The target is a bacterial DUF4926 domain-containing protein, or possibly one domain of it.

Target sequence: MNFKELETVVLNRDLPEHRLRQGDLGAVVHVYEPDGLEVEFVSASGKTEALVTLKSSDVRAVADGDLVAVRRLDRSA

Starting antibody Fv, numbered sequentially along each chain: VH: EVQLVESGGGLVQPGGSLRLSCAASGFTIDDYIMHWVRQAPGKGLEWVASIYPDNGRTSYADSVKGRFTISADTSKNTAYLQMNSLRAEDTAVYYCARFYLYTSRVKDKTAYWGQGTLVTVSS VL: DIQMTQSPSSLSASVGDRVTITCRASQSDTFPLAWYQQKPGKAPKLLIYSASSLESGVPSRFSGSRSGTDFTLTISSLQPEDFATYYCQQRDGTTFVYTFGQGTKVEIK

The two are predicted to dock like this:
Amino acid sequence: MNFKELETVVLNRDLPEHRLRQGDLGAVVHVYEPDGLEVEFVSASGKTEALVTLKSSDVRAVADGDLVAVRRLDRSA
Amino acid sequence: EVQLVESGGGLVQPGGSLRLSCAASGFTIDDYIMHWVRQAPGKGLEWVASIYPDNGRTSYADSVKGRFTISADTSKNTAYLQMNSLRAEDTAVYYCARFYLYTSRVKDKTAYWGQGTLVTVSS
Amino acid sequence: DIQMTQSPSSLSASVGDRVTITCRASQSDTFPLAWYQQKPGKAPKLLIYSASSLESGVPSRFSGSRSGTDFTLTISSLQPEDFATYYCQQRDGTTFVYTFGQGTKVEIK
């Protein structure tokens, strides 16, 4: 699946080292050939929670049926 | 004009401590990842430590874990490297750097390096 | 293992020569790769980011490419100011750890 810069993506797996879970929304900020992405995860208040390099298989596109929900971050880390 | 100015280098005995400073101007360090990179005389570049002040995340090379601490004071726009339990192999020029940053939050993603500060660990 | 193997360690070339320098990543999921130039007594200067993207102000004779785990820096026509040491740099995407290659010294013949 091909992604482009500024595209919103949905995380397909947990990244506990970054306090991220499957279903979290991120933005593609850079595309690496052949199948790498730089993805930025931002809290609702605008703080960067993570800036990570992922394979394109680690994310999916937002779908018409998706409902955006709020998830609070784990505080016990 | 972006500038990074290192200070705090000098001669120190093995087992001693030094604190390096990196004063930044022309940008706000809060928005970037700040790095320390060292180069021993006649040798290549070795990454030492990084800090992302926006989220507080740090990382360290294995060779310095437990001995060095990177920190930032955003009110002074300055990054620091506290170096403890120094060894002869820590002798190097220490550069403060901002690497190319892949983020949507800034327009200027460009890398910048300071001129370096020499740390000599010798009896 | 998780290292950048840079080759050659040094080379001699004449002005006008085409020069290639290679870094091999130990893992296939290495993506953010940069190339730096360093002259004696000076800080490194970024040439290439994201394997193939030219940094602003860098001459177009510099180019980067990737084939699998092999990354190449090319200088299409060597100039006198290009005699320097070149380093590749990668970042581990999950551990936030950076690694430089060993360096390639380019000398005038």

The structures and binding effects described here are plausible, but all are computed rather than measured.

## Variant 1

Heavy-chain R57Y/Y102F with light-chain P32N/F96Y likely favors complex formation. In CDR-L3, F96 has no stable contact, whereas Y96 lies against target H18, L51 and V52 and hydrogen-bonds to H18 and the L51 backbone. Light-chain N32 adds a hydrogen bond to target Y32. Heavy-chain position 57 shifts its hydrogen bond from target H18 to R19, and F102 keeps the tyrosine's packing on target H30, Y32 and E38. The added polar contacts may explain the gain, though no mutation is isolated. This becomes the working design.

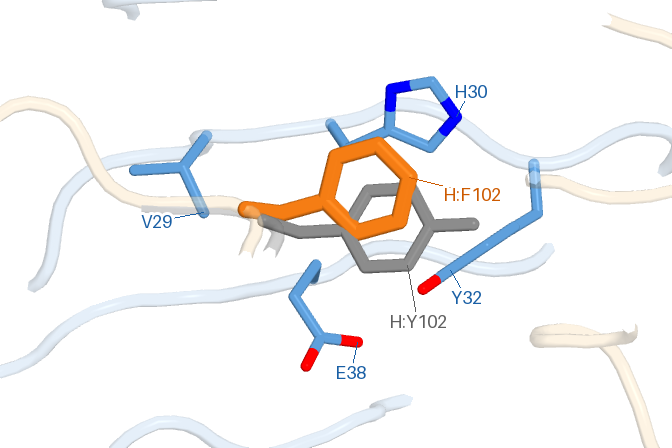
Heavy-chain Y102F beside target V29, H30, Y32 and E38, with the old side chain gray, the new one orange and the target blue. Throughout, dashed lines are the polar contacts of just the one model drawn; only those that persist from model to model count as bonds in the text.

## Variant 2

If we introduce heavy-chain F102T with light-chain S50L/T94I/Y96N, we see looser predicted binding. Heavy-chain T102 and light-chain N96 only graze the target, where the aromatic rings packed against it. Light-chain L50 cannot make the serine's hydrogen bond to target H30, while I94 adds packing on target E17. The lost rings probably outweigh that addition, and the variant is dropped.

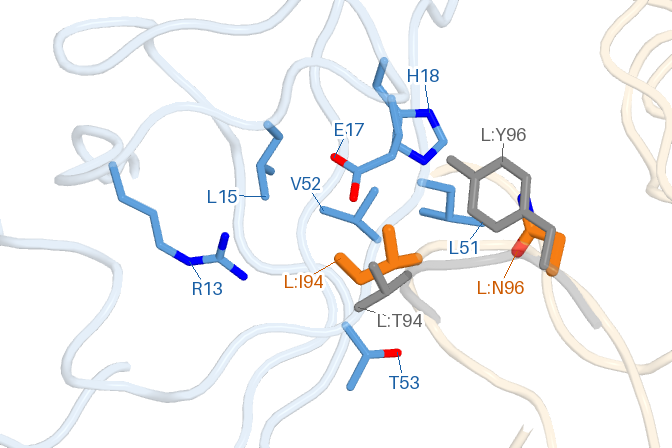
Light-chain T94I/Y96N near target L15, E17, H18, L51 and V52.

## Variant 3

The thing to know about heavy-chain Y52E/D54R is that it greatly weakens the modelled interaction. In CDR-H2, Y52 rests on target T48, which E52 hardly reaches. R54 still touches target K47 but loses the aspartate's hydrogen bond to the T48 backbone. Placing arginine beside that lysine may also bring charge repulsion. Neither mutation is kept.

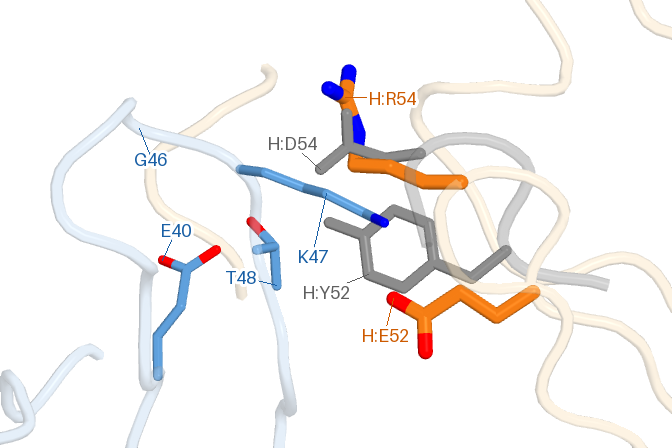
Heavy-chain Y52E/D54R near target E40, G46, K47 and T48.

## Variant 4

Relative to the working design, heavy-chain L101I/S104H makes the predicted interaction neither stronger nor weaker. In CDR-H3, I101 packs on target L51 as leucine does. H104 gives up the serine's hydrogen bonds to target E40, instead touching L6 and V29 and bonding to the V29 backbone. The trade appears even, and the working design stays.

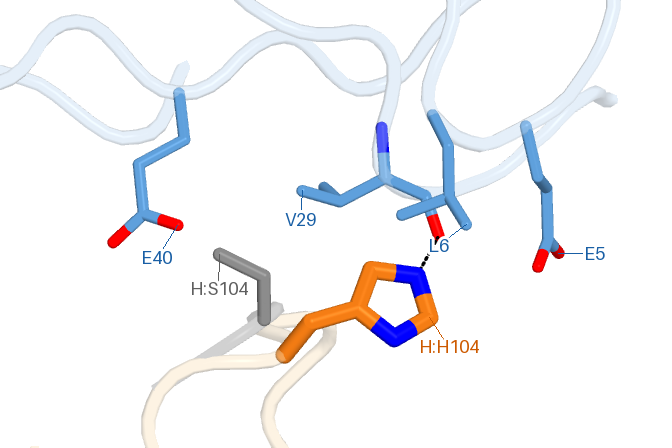
Heavy-chain S104H near target E5, L6, V29 and E40.

## Variant 5

According to the structural model, heavy-chain Y57L/L101W sharply decreases binding. L57 has no hydroxyl to hydrogen-bond with target R19 and only brushes E49. W101 finds no partner beyond target L51, and light-chain Y96 loses its hydrogen bond to target H18 and its packing on V52. The missing tyrosine, the tryptophan's bulk, or both could be responsible. The pair is discarded.

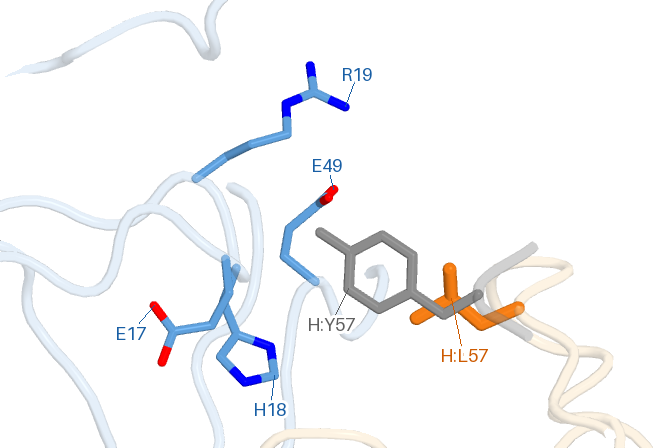
Heavy-chain Y57L near target E17, H18, R19 and E49.

## Variant 6

Heavy-chain D54S/L101Q/S104R with light-chain T94I likely favors complex formation. Heavy-chain R104 reaches target L6 and V29 while keeping a backbone hydrogen bond to E40, and its charge plausibly suits that acidic neighbor. S54 preserves the bond to the target T48 backbone and bonds to K47 through its own backbone. Q101 still packs on target L51. Light-chain I94 adds nonpolar contact with target E17 and L54. T94I also appears in variant 2, so its effect alone is unclear. All four mutations enter the working design.

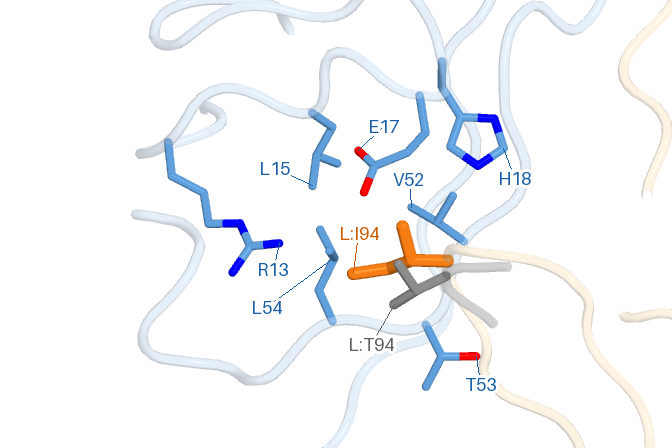
Light-chain T94I near target L15, E17, H18 and L54.

## Variant 7

With heavy-chain D108T and light-chain E55A, we see tighter predicted binding. Neither position, in CDR-H3 and CDR-L2 respectively, holds a stable target contact before or after. Elsewhere, heavy-chain Y52 and T103 gain packing on target L51, while F102 loses it on target Y32. Direct contacts do not explain the gain, although shedding negative charge may help against a surface rich in glutamates. Both mutations are carried forward.

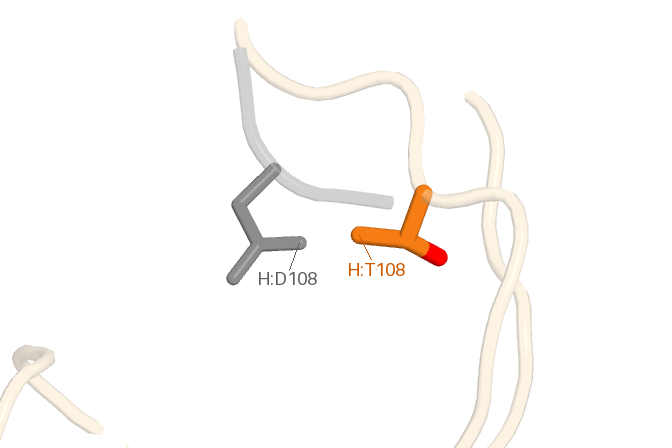
Heavy-chain D108T, with the old binder laid onto the new pose and no target residue close enough to draw.

## Variant 8

Heavy-chain I29F with light-chain S52T leaves the modelled interaction essentially alone. These CDR-H1 and CDR-L2 positions have no lasting target contact with either side chain. Heavy-chain K107 picks up a hydrogen bond to the target V29 backbone, with no evident benefit. The working design is unchanged.

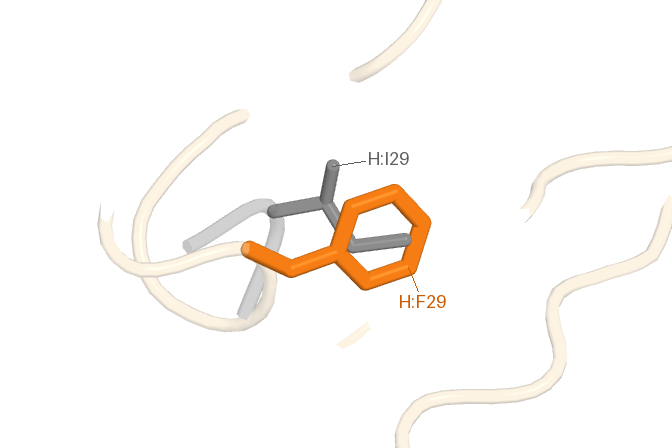
Heavy-chain I29F, with no target residue close enough to draw.

## Variant 9

Relative to the working design, heavy-chain M34I with light-chain S52T makes the predicted interaction no stronger or weaker. Position 34 in CDR-H1, like light-chain 52, does not engage the target, and these conservative swaps leave the interface as it is. Neither is adopted.

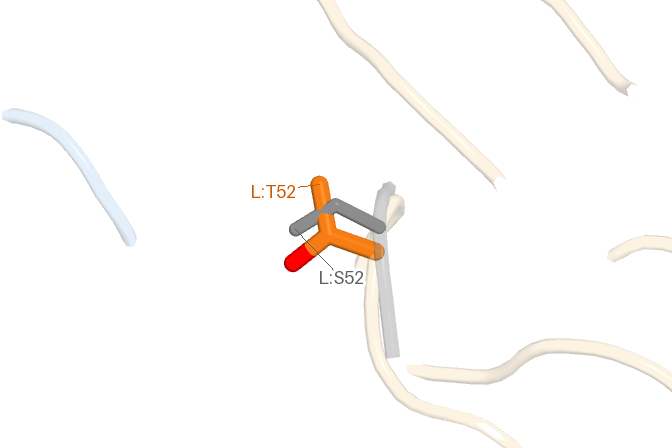
Light-chain S52T, with no target residue near enough to show.

## Variant 10

According to the structural model, heavy-chain Y57S/T103Y with light-chain F31N/R91Y greatly decreases binding. In CDR-L1, F31 spreads across target Y32, P34, D35, G36, T53 and K55, whereas N31 meets only Y32 and E33, despite new hydrogen bonds to the latter's backbone. Light-chain Y91 still bonds to target Y32 but loses the arginine's E38 salt bridge and T53 hydrogen bond. Heavy-chain S57 scarcely reaches target H18, where tyrosine packs, and Y103 loses contact with target E40. The cost cannot be apportioned, and the variant is dropped.

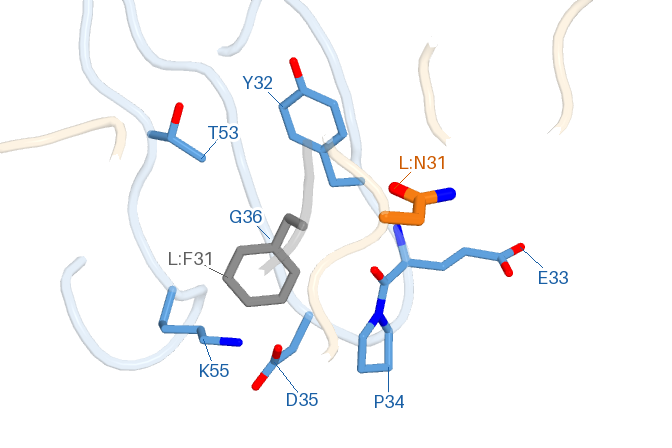
Light-chain F31N beside target Y32, E33, P34, D35, G36, T53 and K55.

## Variant 11

Heavy-chain S54W with light-chain D29E/G93H/I94Y likely disfavors complex formation by a wide margin. Yet contacts are added: heavy-chain W54 engages target K47, T48 and E49, light-chain E29 forms a salt bridge with target K55, and Y94 reaches target R13 and D58. Light-chain H93 loses the glycine's backbone hydrogen bond to target T53, though Y94 makes one instead, and Y94 leaves target L15 and E17. The contacts do not readily explain so large a loss, but the bigger side chains may strain the loops. None is kept.

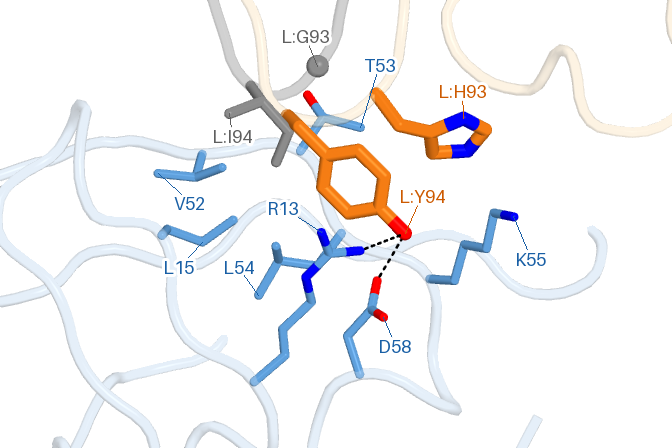
Light-chain G93H/I94Y near target R13, T53, L54, K55 and D58.

## Variant 12

If we introduce light-chain N32S/G93L/I94V/Y96I, we see looser predicted binding. I96 loses the tyrosine's hydrogen bond, now made to target E38, and most of its contact with L51 and V52. L93 packs on target T53 and K55, while the backbone bond to T53 passes to V94, which no longer touches E17. S32 still packs on target Y32. Losing Y96 is a plausible cause, as in variant 2. The working design stands.

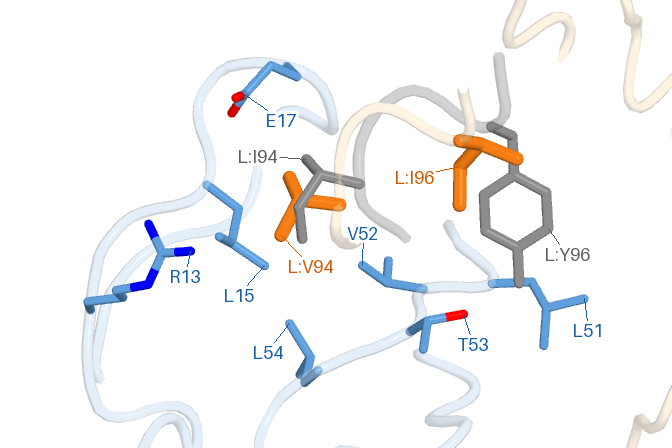
Light-chain I94V/Y96I near target L15, E17, L51, V52 and T53.

## Variant 13

Heavy-chain N55D/T103R with light-chain R91L/I94L greatly weakens the modelled interaction. Light-chain L91 makes no stable contact, where arginine links target Y32, E38 and T53. Heavy-chain D55 loses the asparagine's hydrogen bond to the target E49 backbone and puts a negative charge near that glutamate. Light-chain L94 keeps packing on target L15 but not E17. A salt bridge from heavy-chain R103 to target E40 apparently cannot compensate, and the set is discarded.

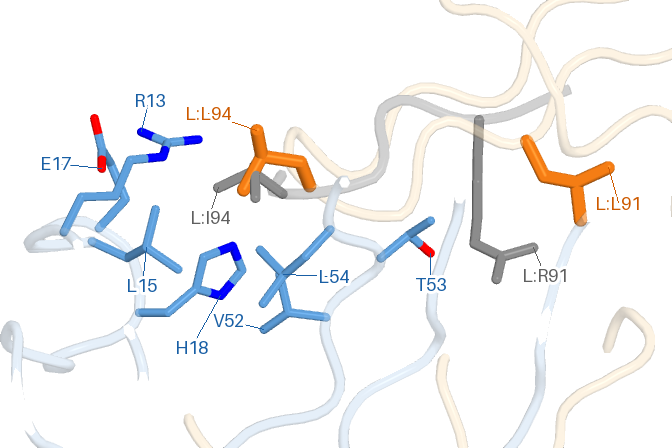
Light-chain R91L/I94L near target L15, E17, H18 and T53.

## Variant 14

Relative to the working design, heavy-chain Y57D with light-chain N32R/G93H/I94L makes the predicted interaction weaker. Heavy-chain D57 trades packing on target H18 for salt bridges to R19 and R75, and light-chain R32 adds a hydrogen bond to target Y32. However, light-chain H93 loses the backbone bond to target T53, and L94 makes only glancing contact with target E17 and H18. The new polar contacts seem not to make up for a looser CDR-L3 fit and the missing ring. Nothing is carried forward.

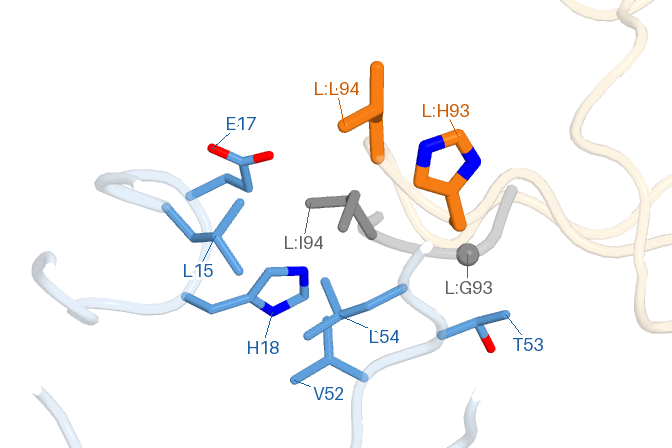
Light-chain G93H/I94L near target L15, E17, H18 and T53.

## Variant 15

According to the structural model, light-chain G93Q/Y96G sharply decreases binding. Q93 touches target T53 but loses the backbone hydrogen bond. G96 has no side chain to replace the tyrosine against target E38, L51 and V52. Heavy-chain Y52, N55 and Y57 also lose packing, suggesting that CDR-L3 helps seat both chains. The pair is dropped.

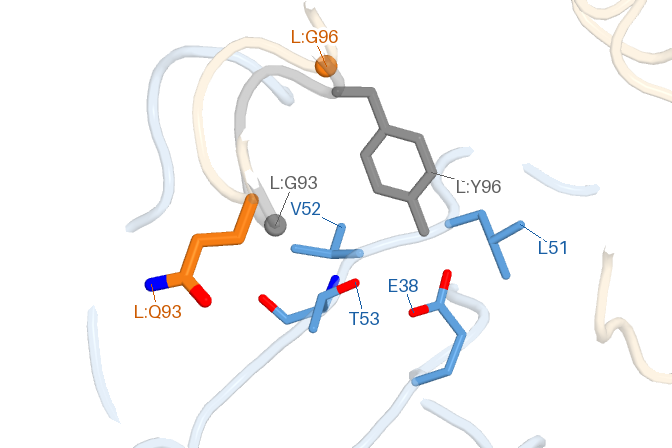
Light-chain G93Q/Y96G near target E38, L51, V52 and T53.

## Variant 16

Light-chain T30V/L33F likely leaves complex formation unaffected. Neither CDR-L1 position contacts the target consistently, before or after. Light-chain D29 and N32 lose packing on target K55 and Y32 respectively, and framework R66 loses its bond to the target E33 backbone, which suggests these contacts matter little. The working design stays.

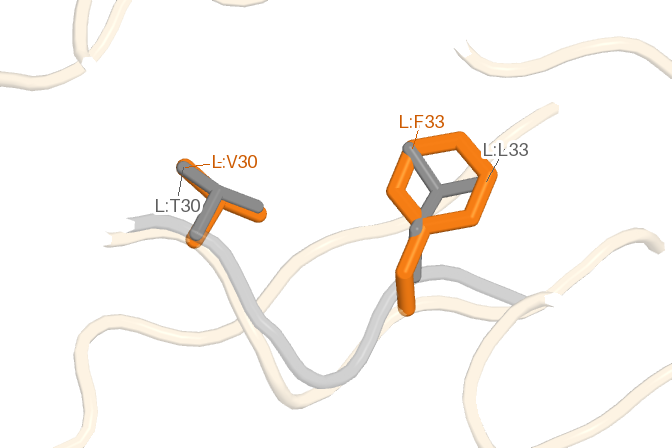
Light-chain T30V/L33F, with no target residue close enough to draw.

## Variant 17

With heavy-chain Y52S/S54T/Y57L and light-chain I94T, we see much looser predicted binding. Heavy-chain S52 loses the ring's packing on target T48 and L51, L57 no longer rests on target H18, and T54 remains marginal. Light-chain T94 keeps its contacts with target E17 and H18 but loses L15. Removing both CDR-H2 tyrosines is a likely cause, consistent with variants 3 and 5. The variant is not kept.

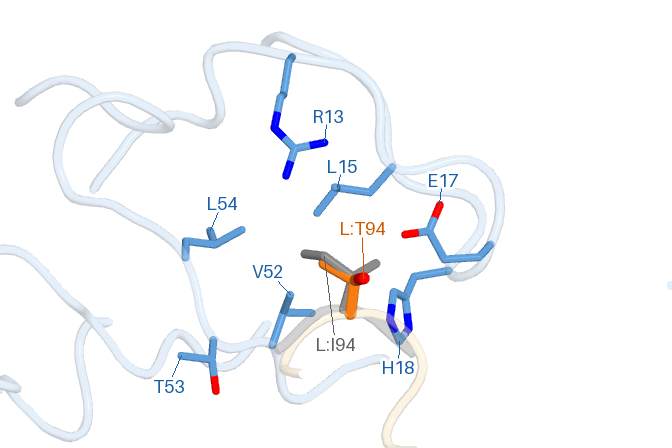
Light-chain I94T near target L15, E17, H18 and L54.

## Overall design and target preferences

The best design is variant 7, predicted to bind far better than the start and with a confidently modelled interface. It carries heavy-chain D54S/R57Y/L101Q/Y102F/S104R/D108T and light-chain P32N/E55A/T94I/F96Y.

Final sequence: VH: EVQLVESGGGLVQPGGSLRLSCAASGFTIDDYIMHWVRQAPGKGLEWVASIYPSNGYTSYADSVKGRFTISADTSKNTAYLQMNSLRAEDTAVYYCARFYQFTRRVKTKTAYWGQGTLVTVSS VL: DIQMTQSPSSLSASVGDRVTITCRASQSDTFNLAWYQQKPGKAPKLLIYSASSLASGVPSRFSGSRSGTDFTLTISSLQPEDFATYYCQQRDGITYVYTFGQGTKVEIK

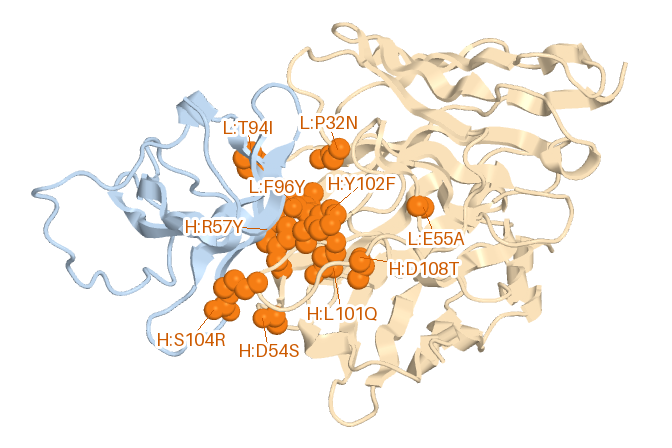
The final complex, with the target pale blue, the binder pale orange and side chains that differ from the start as orange spheres.

Because every variant combines mutations, preferences at single positions are inferred. The predictions favor aromatic rings against the target's strands and adjoining loops: heavy-chain Y52 on target T48 and L51, Y57 on H18, and F102 on V29 and H30, along with light-chain F31 across the target's Y32 to G36 stretch. Light-chain 96 suits tyrosine, which both covers target L51 and V52 and hydrogen-bonds to E38.

The predictions also favor positive side chains facing the target's glutamates, with light-chain R91 at E38, heavy-chain R104 at E40 and heavy-chain K107 at E5. Neutral heavy-chain N55 suits the target E49 backbone. In CDR-L3, G93 bonds backbone to backbone with target T53, and I94 supplies a branched nonpolar side chain against target L15 and E17. Uncharged residues at heavy-chain 108 and light-chain 55 are favored as a pair.

The changes to avoid are those that recur in variants with weaker predicted binding: replacing the interface rings with nonaromatic residues, removing light-chain R91, or adding a side chain at light-chain 93. New salt bridges elsewhere do not rescue those designs in the models.